# A minibinder against a cyclophilin TM1367-like protein

The target is a cyclophilin TM1367-like domain-containing protein from Hyphomicrobiaceae.

Target sequence: MPTDILRHRSDPVARRAAAPEATAVQHGPGSRVILIRAGRIELEAALAATATAERIWAALPLFGVAEPWGEAIHVEIPIASGRDRTARLMARPGDICLWSEERRIILPFGPTPISRPGEMRMPAPVNVFATALGDVKVLQGVRVGEKVSLLRRPGEGMRQR

Starting sequence of the 81-residue minibinder: MRRRRRFMSLRIMRRAILRLFRRSRRVARKIDRVFDGVSEEDEELAMAIFAVLIDVAYSGLSEEEAERVADEIYEIVKRRR

This is the structural model for those sequences.
């Protein structure tokens, strides 16, 4: 009801917000891998080649508490970071994100409460710092208050050039 | 000392939005007034307002256009009371 009214009034704004962005997040052989655990749920993710990813890696292990928000999991963490130049308002499947201003990791796996059809819309442009290596839909099982950890995958810190 | 947040609360949404408009005092003041009128129990309205104001902040709208959107939202919020 109120949202219907706001949707009509926001049509011109929505058109202006729909800027396409190419992803700069890359993965390849040798990408560092992190392990995300939430209760019984485990998900691996390959770190991106971004400043945010370096900060996250250096700070691991990280711990927090799951706060579901639509089809996304938020986790407050003690990471101070600036916004990457590649930050995006629209997430893509598999994106593992940092909302730098609120110090929250966001693990999206589908539409959020502010998404339009076909969107995975974040509450701000987010720094994508890793890409999931498995099916993010497993995150649907994460409950509010679940303890979350982000870890270096065993053996990852032993790599040499 | 009392903070056990469960998920995106009205307080977090309000803080996040006001941060986006801190350079635009007039817009920020109007937005603050909008949020003053939103009940925490009305999650649907809060989310809709949040979605629209995110669009305003990242769409390149002029300050005048942003003010008009905030005014329109405020009138809607007032009528729900």
């Amino acid at each position: 009801m109120p949202t219907d009214i706001l949707r009509h009034r926001s049509d011109p704004v929505a058109r202006r917000a729909a800027a396409p962005e190419a992803t700069a997040v890359q993965h390849g052989p040798g990408s560092r891998v992190i392990l995300i655990r939430a209760g019984r749920i485990e998900l691996e993710a390959a770190l991106a080649a971004t400043a945010t990813a370096e900060r996250i890696w250096a700070a691991l292990p990280l711990f927090g508490v799951a706060e579901p928000w639509g089809e996304a999991i938020h986790v407050e963490i003690p990471i101070a970071s600036g916004r990457d130049r590649t930050a995006r308002l629209m997430a893509r499947p598999g994106d593992i994100c940092l909302w730098s201003e609120e110090r929250r990791i966001i693990l999206p796996f589908g539409p959020t409460p502010i998404s339009r059809p076909g969107e995975m819309r974040m509450p701000a442009p987010v720094n994508v710092f890793a890409t999931a290596l498995g099916d993010v839909k497993v995150l649907q099982g994460v409950r509010v208050g679940e303890k979350v950890s982000l870890l270096r995958r065993p053996g990852e810190g032993m790599r040499q050039r | 000392m009392r903070r056990r947040r469960r998920f995106m609360s009205l307080r977090i949404m309000r803080r996040a939005i006001l941060r986006l408009f801190r350079r635009s005092r007039r817009v920020a003041r109007k937005i603050d007034r909008v949020f003053d009128g939103v009940s925490e129990e009305d999650e649907e309205l809060a989310m809709a307002i949040f979605a629209v104001l995110i669009d305003v902040a990242y769409s390149g709208l002029s300050e005048e256009e942003a003010e008009r959107v905030a005014d329109e939202i405020y009138e809607i919020v007032k009528r729900r009371r």

All structures and effects on binding described here are a computational model's estimates, and none has been measured.

## The site

In the starting complex, binder Met8, in the N-terminal loop, lies against the target's aromatic Trp69, His74 and Trp99. Binder helix 1 places Ala16 on Trp99 and pairs Arg15 and Arg19 with target Glu102. Binder helix 3 covers a nonpolar surface that includes target Leu89, Pro113, Ile114 and Pro123, while its Asp55 forms salt bridges with target Arg116 and Arg121.

Each variant makes one substitution in the parent sequence, meaning the best design so far, and is judged against it.

## Helix 1 and the middle of helix 3

The A16V variant is predicted to engage the target less strongly than the parent sequence does. Binder Ala16 rests on target Trp99; valine keeps that contact and also reaches Glu102. The binder shifts, gaining contacts through Phe7, but its Arg19 leaves target Glu101 and its Ile54 leaves target Pro123. Those losses may outweigh the gains, and alanine stays.

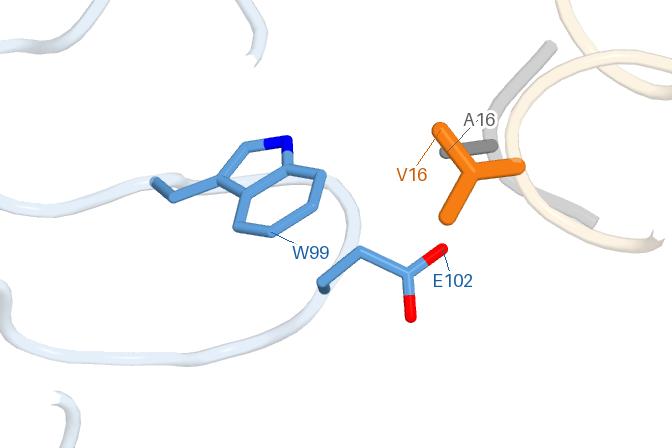
A16V beside target Trp99 and Glu102, with the old side chain gray, the new one orange and target residues blue. Throughout, dashed lines are the polar contacts of just the one model drawn; the description keeps to bonds found in a majority of the models.

With A51Y present, the binder's hold on the target is expected to loosen. Binder Ala51 sits against target Ile114, and its backbone hydrogen-bonds to Arg121. Tyrosine only grazes target Pro113, and the binder adopts a different pose. The ring probably cannot fit where the helix approaches so closely, and the substitution is dropped.

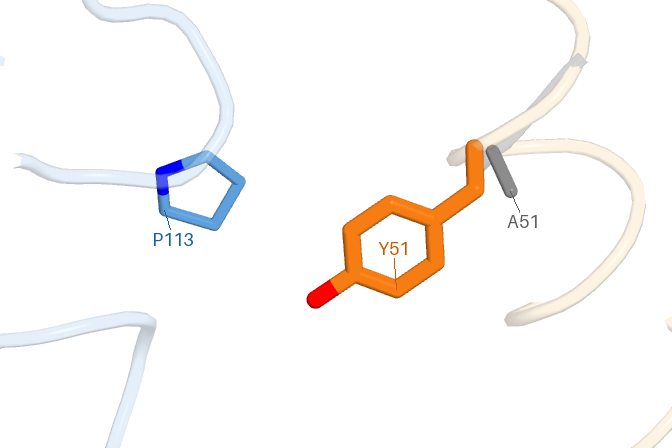
A51Y near target Pro113, with the old binder laid onto the new pose.

For I54Q, the prediction is a large improvement. Binder Ile54 makes nonpolar contact with target Leu89 and Pro123. Glutamine still leans on Leu89, but also hydrogen-bonds to target Arg121 and to the backbone of Met122 and Pro123. Even a nonpolar surface can expose polar backbone groups, and an amide can satisfy them where a hydrocarbon cannot. That likely explains the gain, although the pose also moves. I54Q enters the parent sequence.

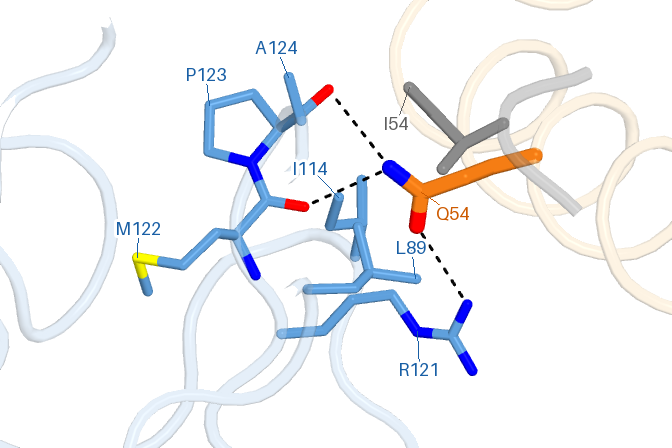
I54Q among target Leu89, Ile114, Arg121, Met122, Pro123 and Ala124.

## The N-terminal loop and the helical contacts

R5A leaves predicted affinity about where it was. Binder Arg5 has no lasting partner on the target, and alanine, in a shifted pose, merely brushes target Glu67 and Val144. Neither side chain seems to contribute much, so the parent sequence is unchanged.

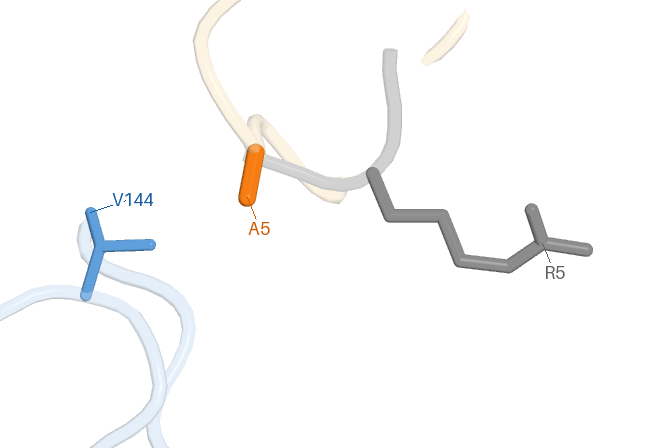
R5A near target Val144, with the old binder superimposed on the new pose.

In the Q54V variant, the modelled bond with the target is weaker than in the parent sequence. Valine touches target Ile114 but gives up glutamine's hydrogen bonds and its contact with Leu89. Binder Met47 regains target Trp69 as the pose adjusts, evidently without making up the difference. Glutamine now outperforms both isoleucine and valine, which supports the hydrogen-bond explanation, and it is retained.

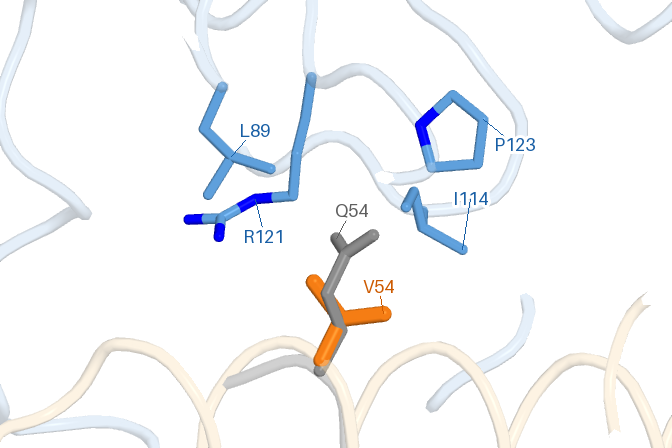
Q54V with target Leu89, Ile114, Arg121 and Pro123, the old binder laid onto the new pose.

The F7I variant is predicted to engage the target about as strongly as the parent sequence does. Binder Phe7 only skims target Glu67, whereas isoleucine settles against Glu67, His74, Glu76 and Arg104, and its backbone hydrogen-bonds to Arg104. The contacts do not explain why this brings no gain, a reminder that a fuller-looking interface need not be a better one. Phenylalanine stays.

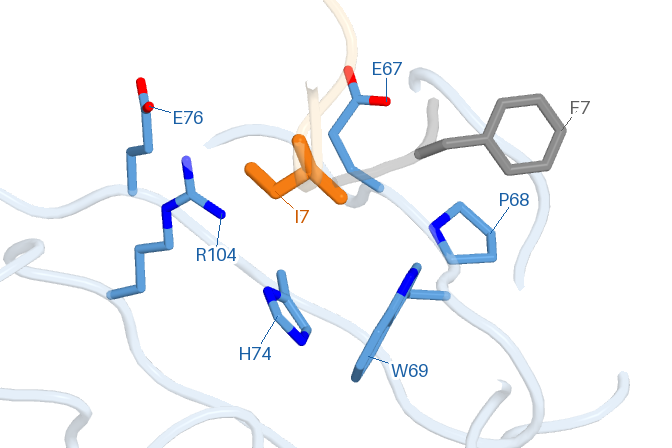
F7I with target Glu67, Trp69, His74, Glu76 and Arg104, the old binder overlaid on the new pose.

With R19E in place, the binder's hold is expected to loosen. Binder Arg19 lies along target Glu101 and forms a salt bridge with Glu102. Glutamate keeps no stable contact, and the binder shifts. Losing a positive charge that complements this acidic patch is the likely cost, and arginine is kept.

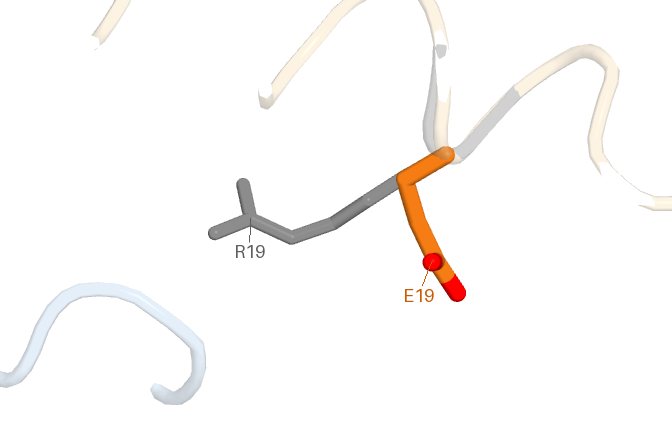
R19E with the old binder laid onto the new pose and no target residue close enough to draw.

R6F comes out as a neutral change in the prediction. Binder Arg6 has only a glancing contact with target Glu67, and phenylalanine finds no steady partner. Binder Ala48 picks up target Pro2 without evident benefit. Like its neighbor at position 5, this side chain appears peripheral, and the substitution is not carried forward.

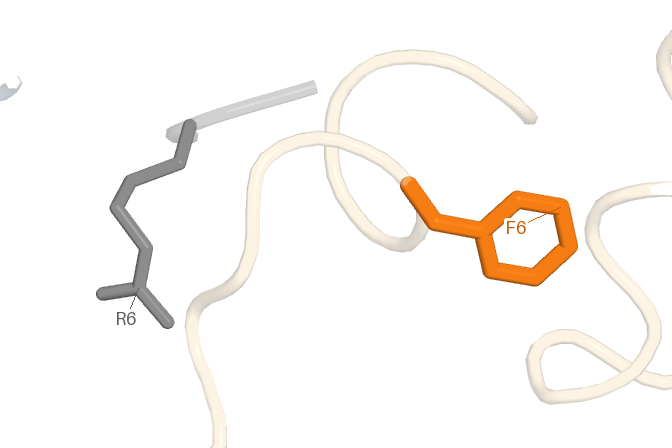
R6F with the old binder overlaid on the new pose and no target residue within drawing distance.

A16I leaves computed affinity essentially as it is. Isoleucine rests on target Trp99, as alanine does. As the pose shifts, binder Met8 and Ile12 lose that tryptophan while binder Phe7 gains it, so the changes may roughly cancel. Because isoleucine is larger than valine, bulk alone cannot explain the A16V result, which also arose in a different parent sequence. Ala16 remains.

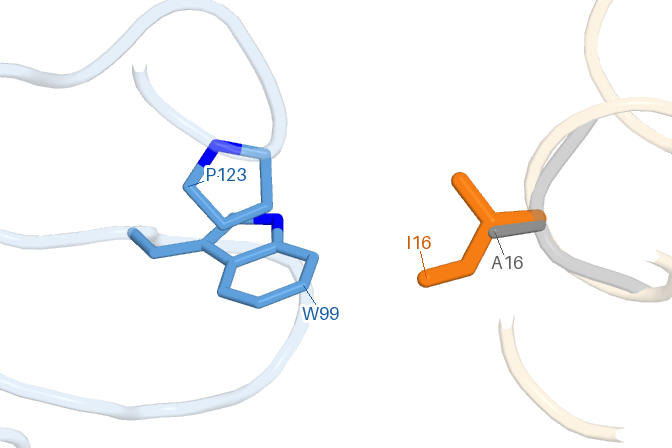
A16I beside target Trp99 and Pro123, with the old binder laid onto the new pose.

In the R19Y variant, predicted binding is far weaker than in the parent sequence. Tyrosine loses arginine's contacts with target Glu101 and Glu102 and establishes no lasting ones of its own. Since a neutral replacement suffers as well as an acidic one, the lost salt bridge is a better shared explanation than charge repulsion. The contacts do not show why tyrosine costs so much. Arg19 again stays.

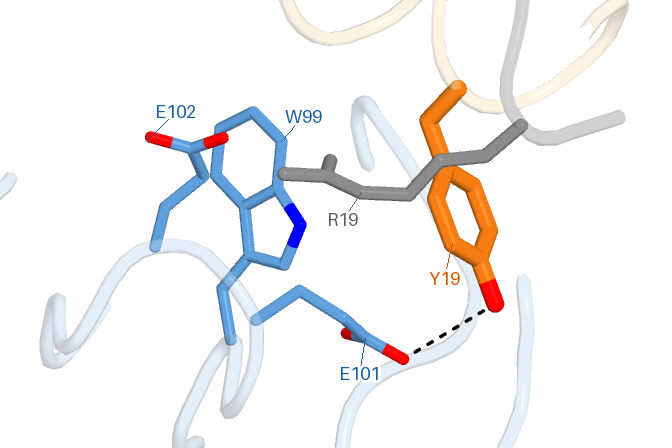
R19Y with target Trp99, Glu101 and Glu102.

## The length of helix 3 and the loop at Phe7

The Y58E variant is predicted to engage the target more strongly than the parent sequence does. Binder Tyr58 lies against target Leu89 and Pro125; glutamate trades this packing for a salt bridge with target Arg121. The pose also shifts, bringing binder Glu44 onto target Met1 and Pro2, and binder Met47 onto Trp69. The charge pair, the repositioning or both could account for the gain. Y58E joins I54Q in the parent sequence.

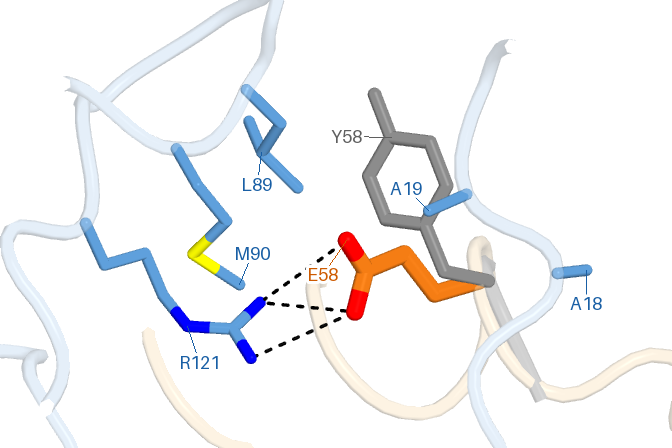
Y58E with target Ala18, Ala19, Leu89, Met90 and Arg121, the old binder laid onto the new pose.

Once A51E is present, the binder's hold is expected to loosen greatly. In the parent sequence, binder Ala51 is tucked against target Arg9 and Ile114. The variant yields no reliable pose, so its contacts cannot be read. Nearby arginines might seem to invite a glutamate, but a long, charged side chain may be hard to bury in so close a fit. The substitution is discarded.

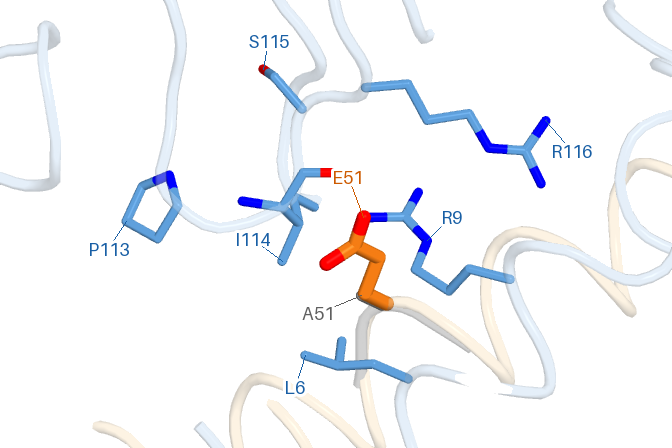
A51E laid onto the earlier design's pose, with target Leu6, Arg9, Pro113, Ile114, Ser115 and Arg116.

For F7D, the prediction is a large setback. Binder Phe7 now rests on target Glu67 and Val144, whereas aspartate holds no steady contact. The binder shifts, its Met8 leaving target Trp99 and its Glu44 leaving the target's N-terminus. Given that isoleucine is tolerated, this position probably needs a nonpolar side chain, or at least no negative charge beside target Glu67. Phe7 is retained.

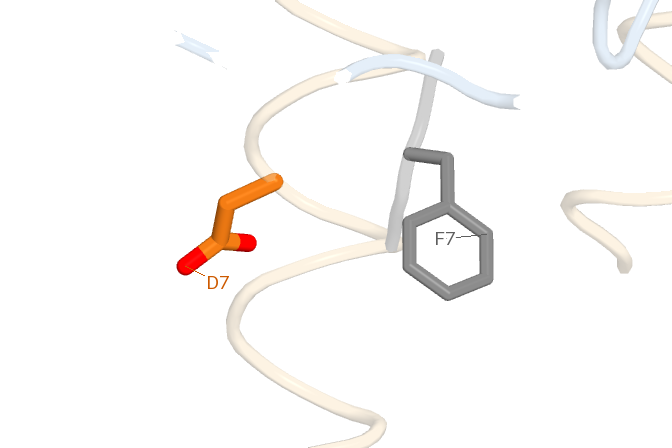
F7D with the old binder superimposed on the new pose and no target residue near enough to show.

A51V makes little difference to predicted affinity. Valine keeps alanine's contact with target Ile114 and touches Arg121 in place of Arg9, while the binder's loop contacts rearrange. Set beside tyrosine and glutamate, this suggests room for a small nonpolar side chain, with no reward for going beyond alanine. The parent sequence keeps Ala51.

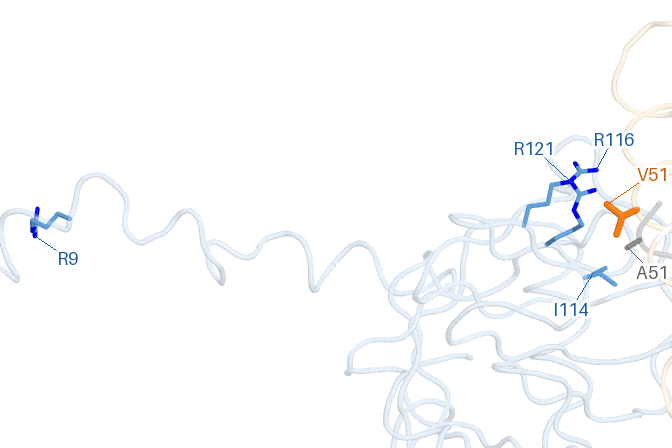
A51V among target Arg9, Ile114, Arg116 and Arg121.

In the M47D variant, the modelled bond with the target is stronger than in the parent sequence. Binder Met47 lies across target Trp69, Pro113 and Ile114. Aspartate keeps Pro113 and hydrogen-bonds to Trp69, whose ring NH can donate to a carboxylate. That bond plausibly outweighs the packing lost here and elsewhere, including binder Met8 against target His74. M47D is carried forward.

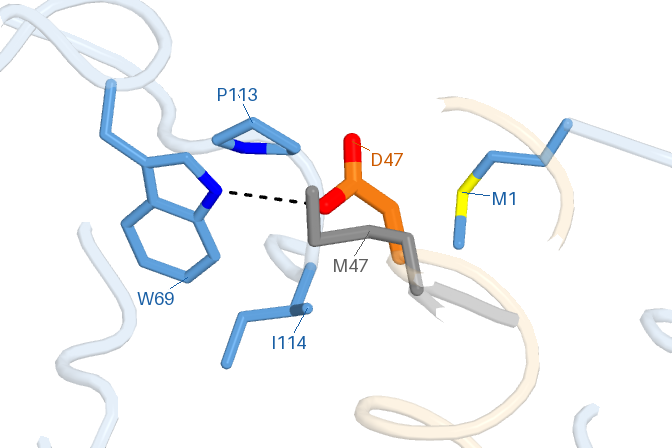
M47D with target Met1, Trp69, Pro113 and Ile114.

## The whole interface

The best design overall is M47D/I54Q/Y58E. It is predicted to bind far better than the starting design, and its interface is modelled with confidence.

Final sequence: MRRRRRFMSLRIMRRAILRLFRRSRRVARKIDRVFDGVSEEDEELADAIFAVLQDVAESGLSEEEAERVADEIYEIVKRRR

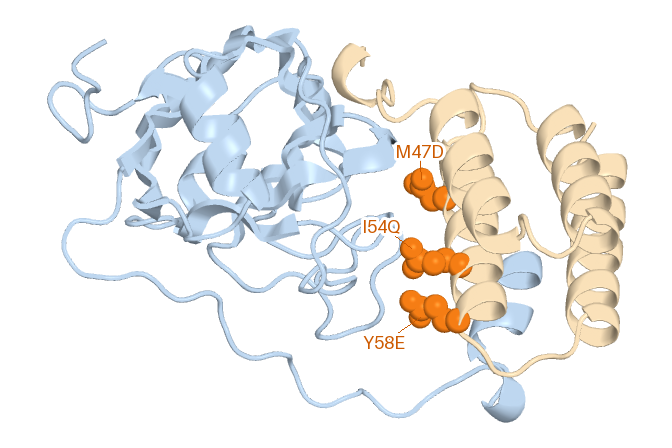
The final complex, with the target pale blue, the binder pale orange and the M47D/I54Q/Y58E side chains as orange spheres.

The predictions favor well-placed polar groups along binder helix 3. Foremost is Gln54, which reaches target Arg121 and the neighboring backbone, followed by Asp47 at target Trp69. Glutamate is also preferred to tyrosine at binder position 58, though its role is less certain: in the final model, the Arg121 salt bridge gives way to packing against target Leu89 and a backbone hydrogen bond to target Arg16.

They also favor keeping binder Arg19 opposite target Glu102, a nonpolar residue such as phenylalanine or isoleucine at position 7, and alanine or valine at 51. Alanine suffices at 16, and positions 5 and 6 appear to matter little. Binder Met8, Ile12 and Phe50 supply further packing, Arg15 and Asp55 supply salt bridges, and helices 3 and 4 lie against target Ile5 and His8, though no variant tests these contacts directly.

The changes to avoid, on these predictions, are a bulky or acidic residue at binder position 51, an acid at 7, the loss of arginine at 19, and a purely nonpolar side chain at 54.